# Fitting a helical minibinder to a Trichoderma thioesterase domain

A serine on one strand of the target offers hydrogen bonds through both its backbone and its side chain, right beside a nonpolar valine. The target is a thioesterase domain-containing protein from Trichoderma, and the binder was a 65-residue, two-helix design. All structures and binding outcomes here were predicted by computer, not measured.

Target sequence: MSKINNEDDIERVQDWLDKFGKDKGWVHSLIPAIKIVSTDSTLPHPSVTFSFTVQDEHTNGMGNLHGGAAATLLDFLTSTALSLVSKPGFWQMMGVSRTLNTTYMRPIPAGMEVLIHGEILQVGKRLCALRGTVRRKSDGELLCICEHNKANVDPDPKL

Starting binder: MTEEEIKAFEERLEELEALLEEVREAKKNGEEVDGDFGVFTEWDLEFVIENFRELLKEVKEELKS

Predicted starting complex, target first:
Amino acid sequence: MSKINNEDDIERVQDWLDKFGKDKGWVHSLIPAIKIVSTDSTLPHPSVTFSFTVQDEHTNGMGNLHGGAAATLLDFLTSTALSLVSKPGFWQMMGVSRTLNTTYMRPIPAGMEVLIHGEILQVGKRLCALRGTVRRKSDGELLCICEHNKANVDPDPKL
Amino acid sequence: MTEEEIKAFEERLEELEALLEEVREAKKNGEEVDGDFGVFTEWDLEFVIENFRELLKEVKEELKS
């Protein structure tokens, strides 16, 4: 079975996008513009890549993607990489964020198509470290990065 | 899913609900809420709690059939 664009991996990530689309906050309005581009479950750093085109409704007064919207995208989209390794008792419910640190390098104007990449740097039983990037699709320019640490909240499995 | 596993998920759900209330109360009182961490923790908890409820509902319906 291929580790790249595996059909089960894509389905797992898509299921989470559908769940995010039910959220009433900022996330549900962002999800329709998000498409899965690729998944890669190759260890030790499984990853997922999405495309997103910035919509007018998510911009600030200068016509650029709102920083809060960017942080929201990175919070949820980097977390979906956990679905590539999850099982009962191990990140099945995606955990909760402990820290999310974003660095905004360049503005992201309305209409720009970007690639959002989420990667597992380290994942253990209780904690994980994720990395996110946002790059302009046309030339790969890095626009935003994040470091995202989460805690697992699944109950322990019985043996 | 076994009855033991369902019970474990129900107990964890109760713990998460209590934690969410604690986070909301701390925020309401202006107490020690770490910057962006506190905001995303609340949203994460709300999302996770809803997914626990959905999972438990689906599993319980399957047991009735």

The binder's second helix lay along the target strand bearing that serine, S97, while its first helix met the V153–P155 loop. Each mutant was built on the current lead and compared with it. Mutated positions are the binder's, and their contact partners are the target's.

## 1. F9→M and N51→S

F9, in the first helix, rested on P155, while N51, in the second, grazed W16 and M93. The mutant scored below the starting design, which stayed in place. It could not be positioned reliably on the target. Losing an aromatic ring against proline may have hurt, though the serine could also have contributed.

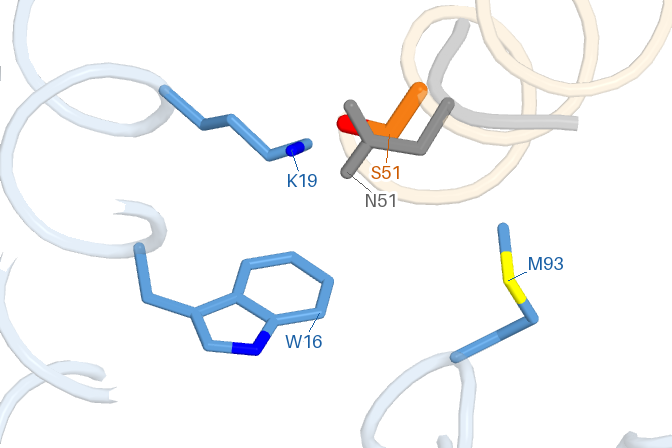
N51→S near target W16, K19 and M93, overlaid on the earlier pose, with the old side chain gray, the new one orange and target residues blue. In every panel, a dashed line is a polar contact in that particular model; the discussion ignores those that don't recur across predictions.

## 2. F37→S and D44→S

Both positions lay in the second helix. F37 leaned on R98, and D44 touched V96 and hydrogen-bonded to the backbone and side chain of S97, with its charge close to D75.

Scoring above the start, this mutant became the current lead. The pose shifted, and S37 met T99 and hydrogen-bonded to the L100 backbone. S44 stayed against V96 and S97 and kept the backbone bond. Relief of repulsion from D75 and the new bond to L100 are both plausible explanations.

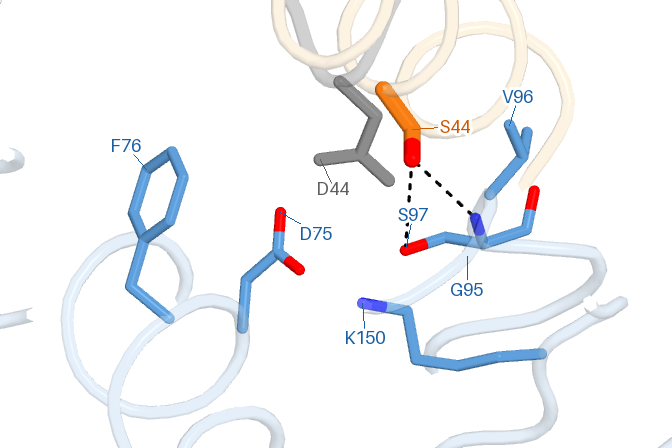
D44→S beside target D75, V96 and S97.

## 3. F40→W and L45→W

In the second helix, F40 sat against A71 and L100, and L45 covered V96. The pair scored far below the current lead and was dropped. No dependable binding mode emerged, perhaps because two bulky indoles could not fit where the helix met the strand.

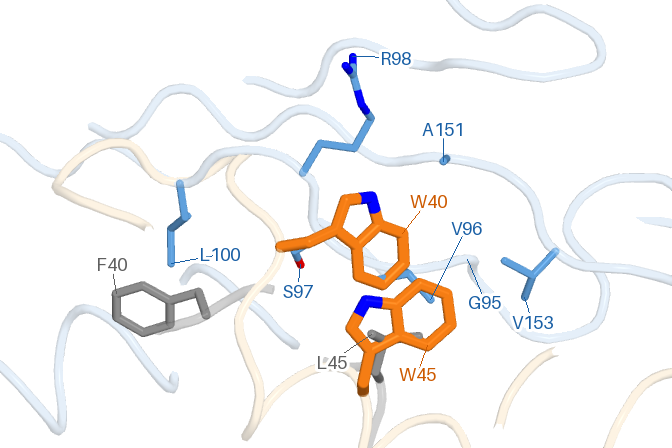
F40→W and L45→W overlaid on the earlier pose, near target V96, S97 and L100.

## 4. L16→N and F40→W

L16 made the first helix's hydrophobic contact with V153, and F40 again started against A71 and L100. This mutant fell far below the current lead, with its placement uncertain. A polar amide is a poor partner for valine, but the tryptophan was an equally reasonable suspect.

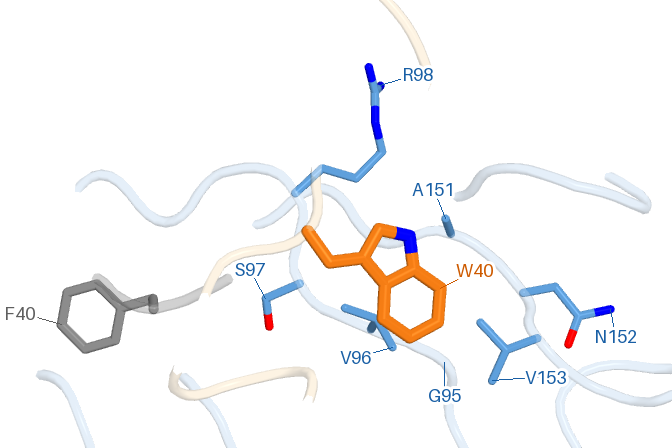
F40→W overlaid on the earlier pose, near target V96, S97 and R98.

## 5. D34→Y and F40→L

D34, in the loop between the helices, only brushed R98 and T99, whereas F40 was seated on A71 and L100. The result scored below the current lead and gave no trustworthy pose. Leucine may have underfilled the space of the phenyl ring, although the loop tyrosine's effect could not be separated out.

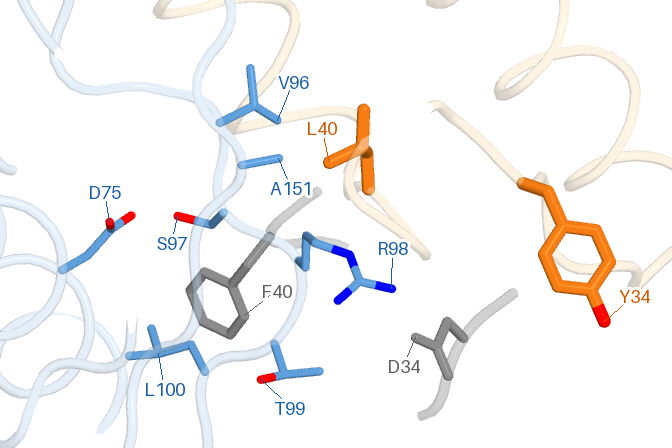
F40→L and D34→Y overlaid on the earlier pose, near target R98, T99 and L100.

## 6. F9→V and L55→F

In the current lead, F9 spanned M93 and P155, and L55 reached M93 from the second helix. Together the mutations scored far below it, and the docking became ambiguous. Shortening one side chain while enlarging the other probably spoiled their shared fit around the methionine.

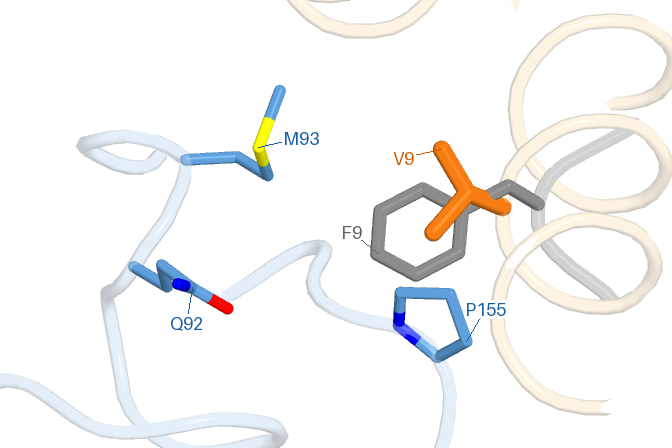
F9→V near target Q92, M93 and P155.

## 7. F9→E and F40→W

These mutations replaced the rings lying on M93 and P155 and on A71 and L100, respectively. The mutant scored far below the current lead and had no well-defined pose. Glutamate would put a charge against nonpolar partners. Every mutant with W40 had also fared very poorly, which suggested a size limit there, though it was never tested alone.

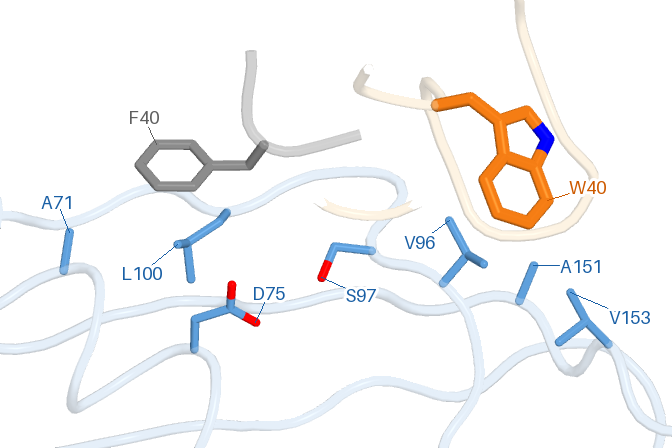
F40→W overlaid on the earlier pose, near target A71, D75 and L100.

## 8. L16→I and L45→I

The two leucines touched V153 and V96, respectively. Their isomers scored below the current lead and were not kept. Both contacts survived, and binder N51 gained a hydrogen bond to K19, but binder S44 lost touch with V96. Isoleucine branches close to the backbone and suits helices less well, which may have disturbed the fit.

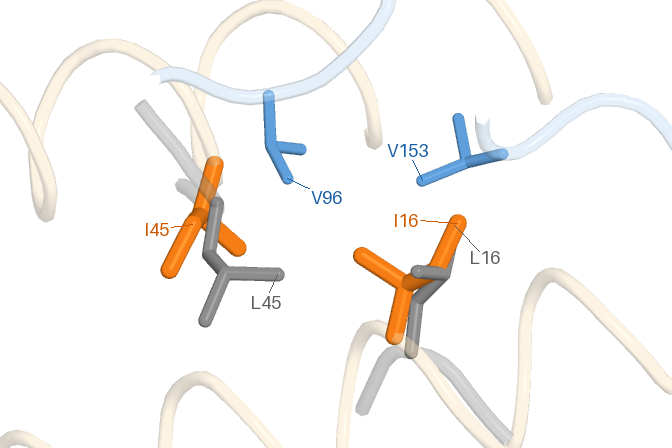
L16→I and L45→I with target V153 and V96.

## 9. A8→E and F52→L

A8, in the first helix, lay at the fringe of P155. F52, in the second, bridged M93, V153 and P155. The mutant came in far below the current lead, without a credible pose. Leucine probably could not span all three partners, and a glutamate near the proline may have added to the cost.

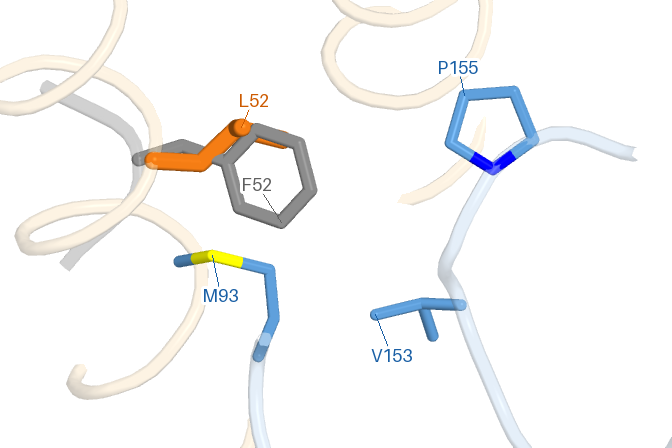
F52→L among target M93, V153 and P155.

## 10. T41→W and S44→L

From neighboring turns of the second helix, T41 and S44 both hydrogen-bonded to the S97 backbone, and S44 also touched V96 and S97. This combination scored far below the current lead, and its position on the target was unresolved. Neither replacement has the hydroxyl, and their bulk may have held the helix off the strand.

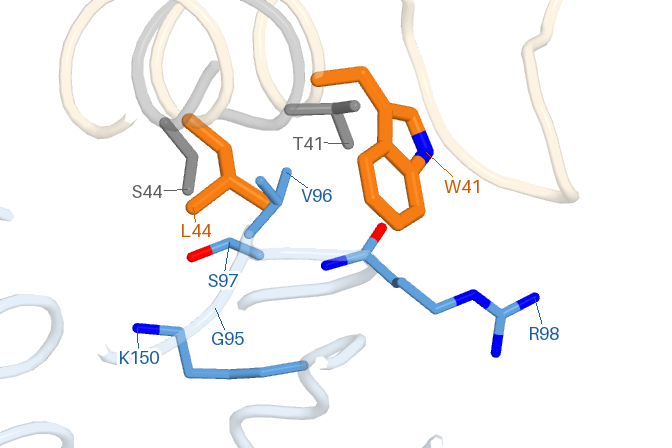
S44→L and T41→W overlaid on the earlier pose, near target V96, S97 and R98.

## 11. R12→W and S37→Q

R12, in the first helix, hydrogen-bonded to the backbone of V153 and D154 and lay against P155. S37 touched T99 and bonded to the L100 backbone. The mutant scored far below the current lead and could not be docked with certainty. Tryptophan cannot reproduce arginine's spread of hydrogen-bond donors, a likely cause, though the glutamine may have mattered too.

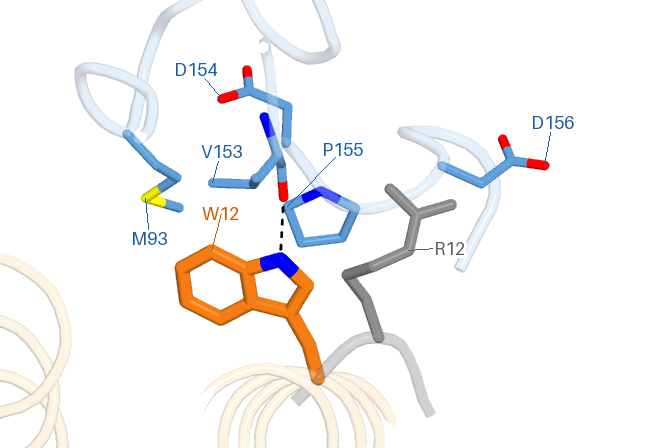
R12→W near target V153, D154 and P155.

## 12. E4→N and F9→M

E4, early in the first helix, had no lasting target contact, while F9 lay on M93 and P155. The pair scored below the current lead, which was retained. N4 remained free and M9 kept both partners, so the contacts alone did not explain the drop. A flexible methionine may cover this patch less well than a flat ring.

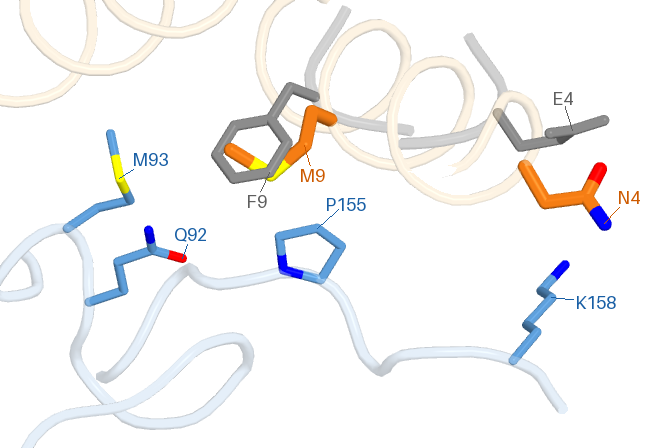
F9→M and E4→N, with target M93, P155 and K158.

## 13. K7→Q and S37→Y

K7, in the first helix, did not engage the target. S37 held its contact with T99 and its bond to the L100 backbone. The mutant scored about level with the current lead and was not adopted. Q7 stayed clear of the target, while Y37 hydrogen-bonded to R98 instead. One polar contact apparently made up for another, so position 37 did not have to be small.

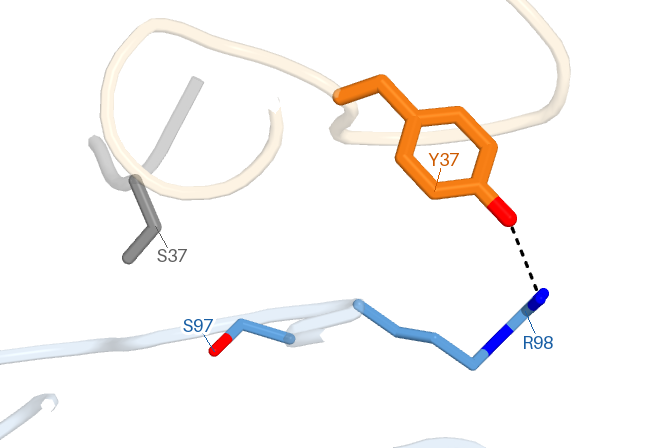
S37→Y near target S97 and R98, with the old binder overlaid on the new pose.

## 14. D36→Q and N51→L

D36, at the start of the second helix, skimmed N101, and N51 rested on W16. This mutant scored above the current lead and replaced it. Q36 hydrogen-bonded to T102, while L51 and binder F47 both met M94. Glutamine's longer reach and leucine's nonpolar surface each suited their surroundings, and either could have supplied the gain.

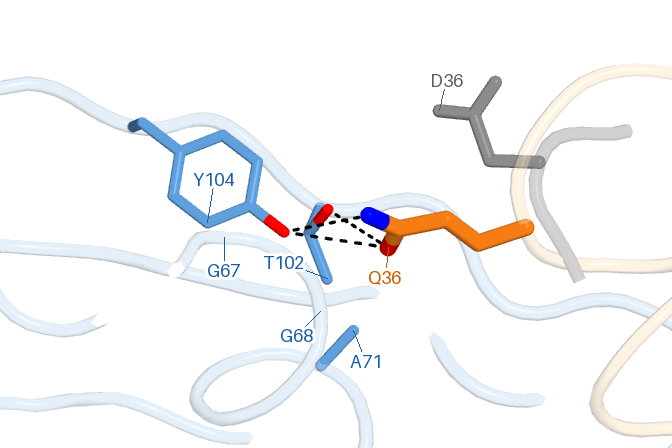
D36→Q near target G68, T102 and Y104, with the old binder overlaid on the new pose.

## 15. T41→F and V59→A

T41 hydrogen-bonded to the S97 backbone, and V59, late in the second helix, had no regular target partner. The mutations scored above the current lead and were carried forward.

F41 lay across V96 and S97, while A59 made no steady contact. Binder Q36 gained contact with L100, and binder L51 moved onto W16 as it and F47 left M94. Covering the strand with a ring probably outweighed the lost hydrogen bond. This also suggested that L44, or tryptophan's extra bulk, had been the trouble in mutant 10.

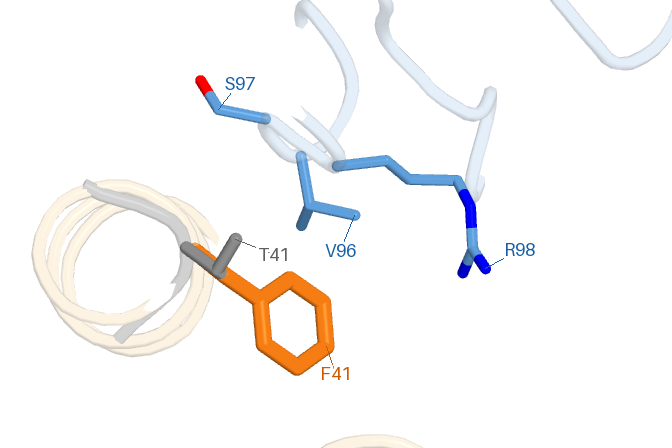
T41→F beside target V96, S97 and R98.

## 16. G35→S and K57→A

Neither G35, in the connecting loop, nor K57, in the second helix, touched the target consistently. The mutant scored above the current lead and took its place. Neither new residue gained a partner, and binder Q36 stopped nestling against L100, so the contacts did not account for the improvement. A stiffer loop or steadier helix is one possibility.

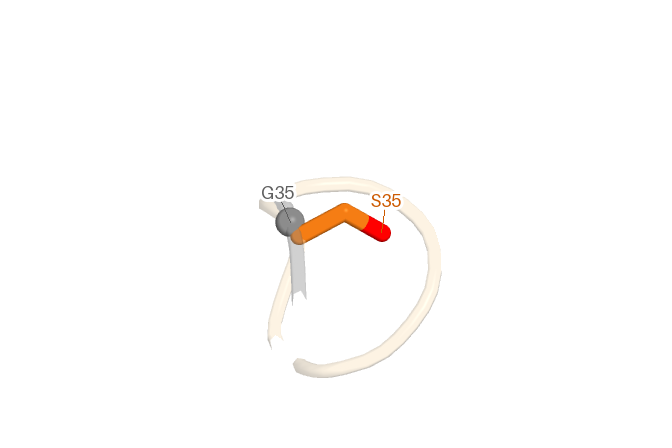
G35→S, with no target residue close enough to be drawn.

## The final design

Mutant 16 was the best overall, scoring far above the start with a confidently predicted interface. It carried G35→S, D36→Q, F37→S, T41→F, D44→S, N51→L, K57→A and V59→A.

Final binder: MTEEEIKAFEERLEELEALLEEVREAKKNGEEVDSQSGVFFEWSLEFVIELFRELLAEAKEELKS

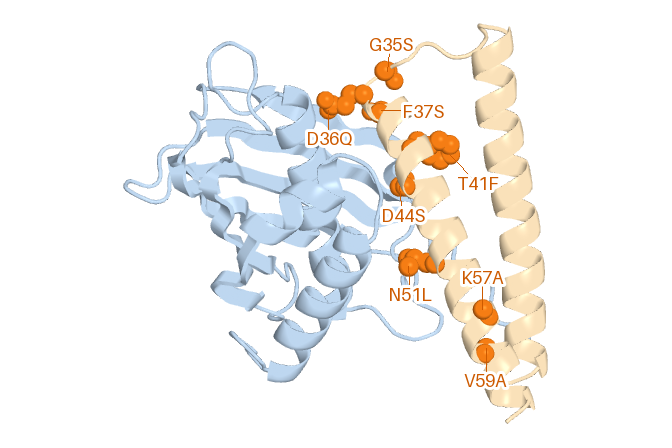
The final complex, with the target pale blue, the binder pale orange and side chains that differ from the start as orange spheres.

## What this target wants

The predictions favor a helix laid along the target strand, with binder F40 against A71, T72, D75 and L100, and binder F41 and L45 covering V96. Polar side chains complete that edge: a small, neutral serine at 44 bonds to the S97 backbone, and Q36 and S37 bond to the L100 backbone, with Q36 also reaching T102. Position 37 tolerated tyrosine as well.

Around target M93, V153 and P155, the models favor phenylalanines at binder 9 and 52, leucines at 16 and 55, and arginine at 12 to bond to the loop backbone. Binder W43, F47 and L51 cover the region of target W16, K19, F20 and D23, although 43 and 47 were never varied.

The predictions argue against an acid facing target D75, bulk at binder 44, resizing F40, and replacing F9, R12 or F52. Because mutations always came in pairs, each of these preferences remains an inference.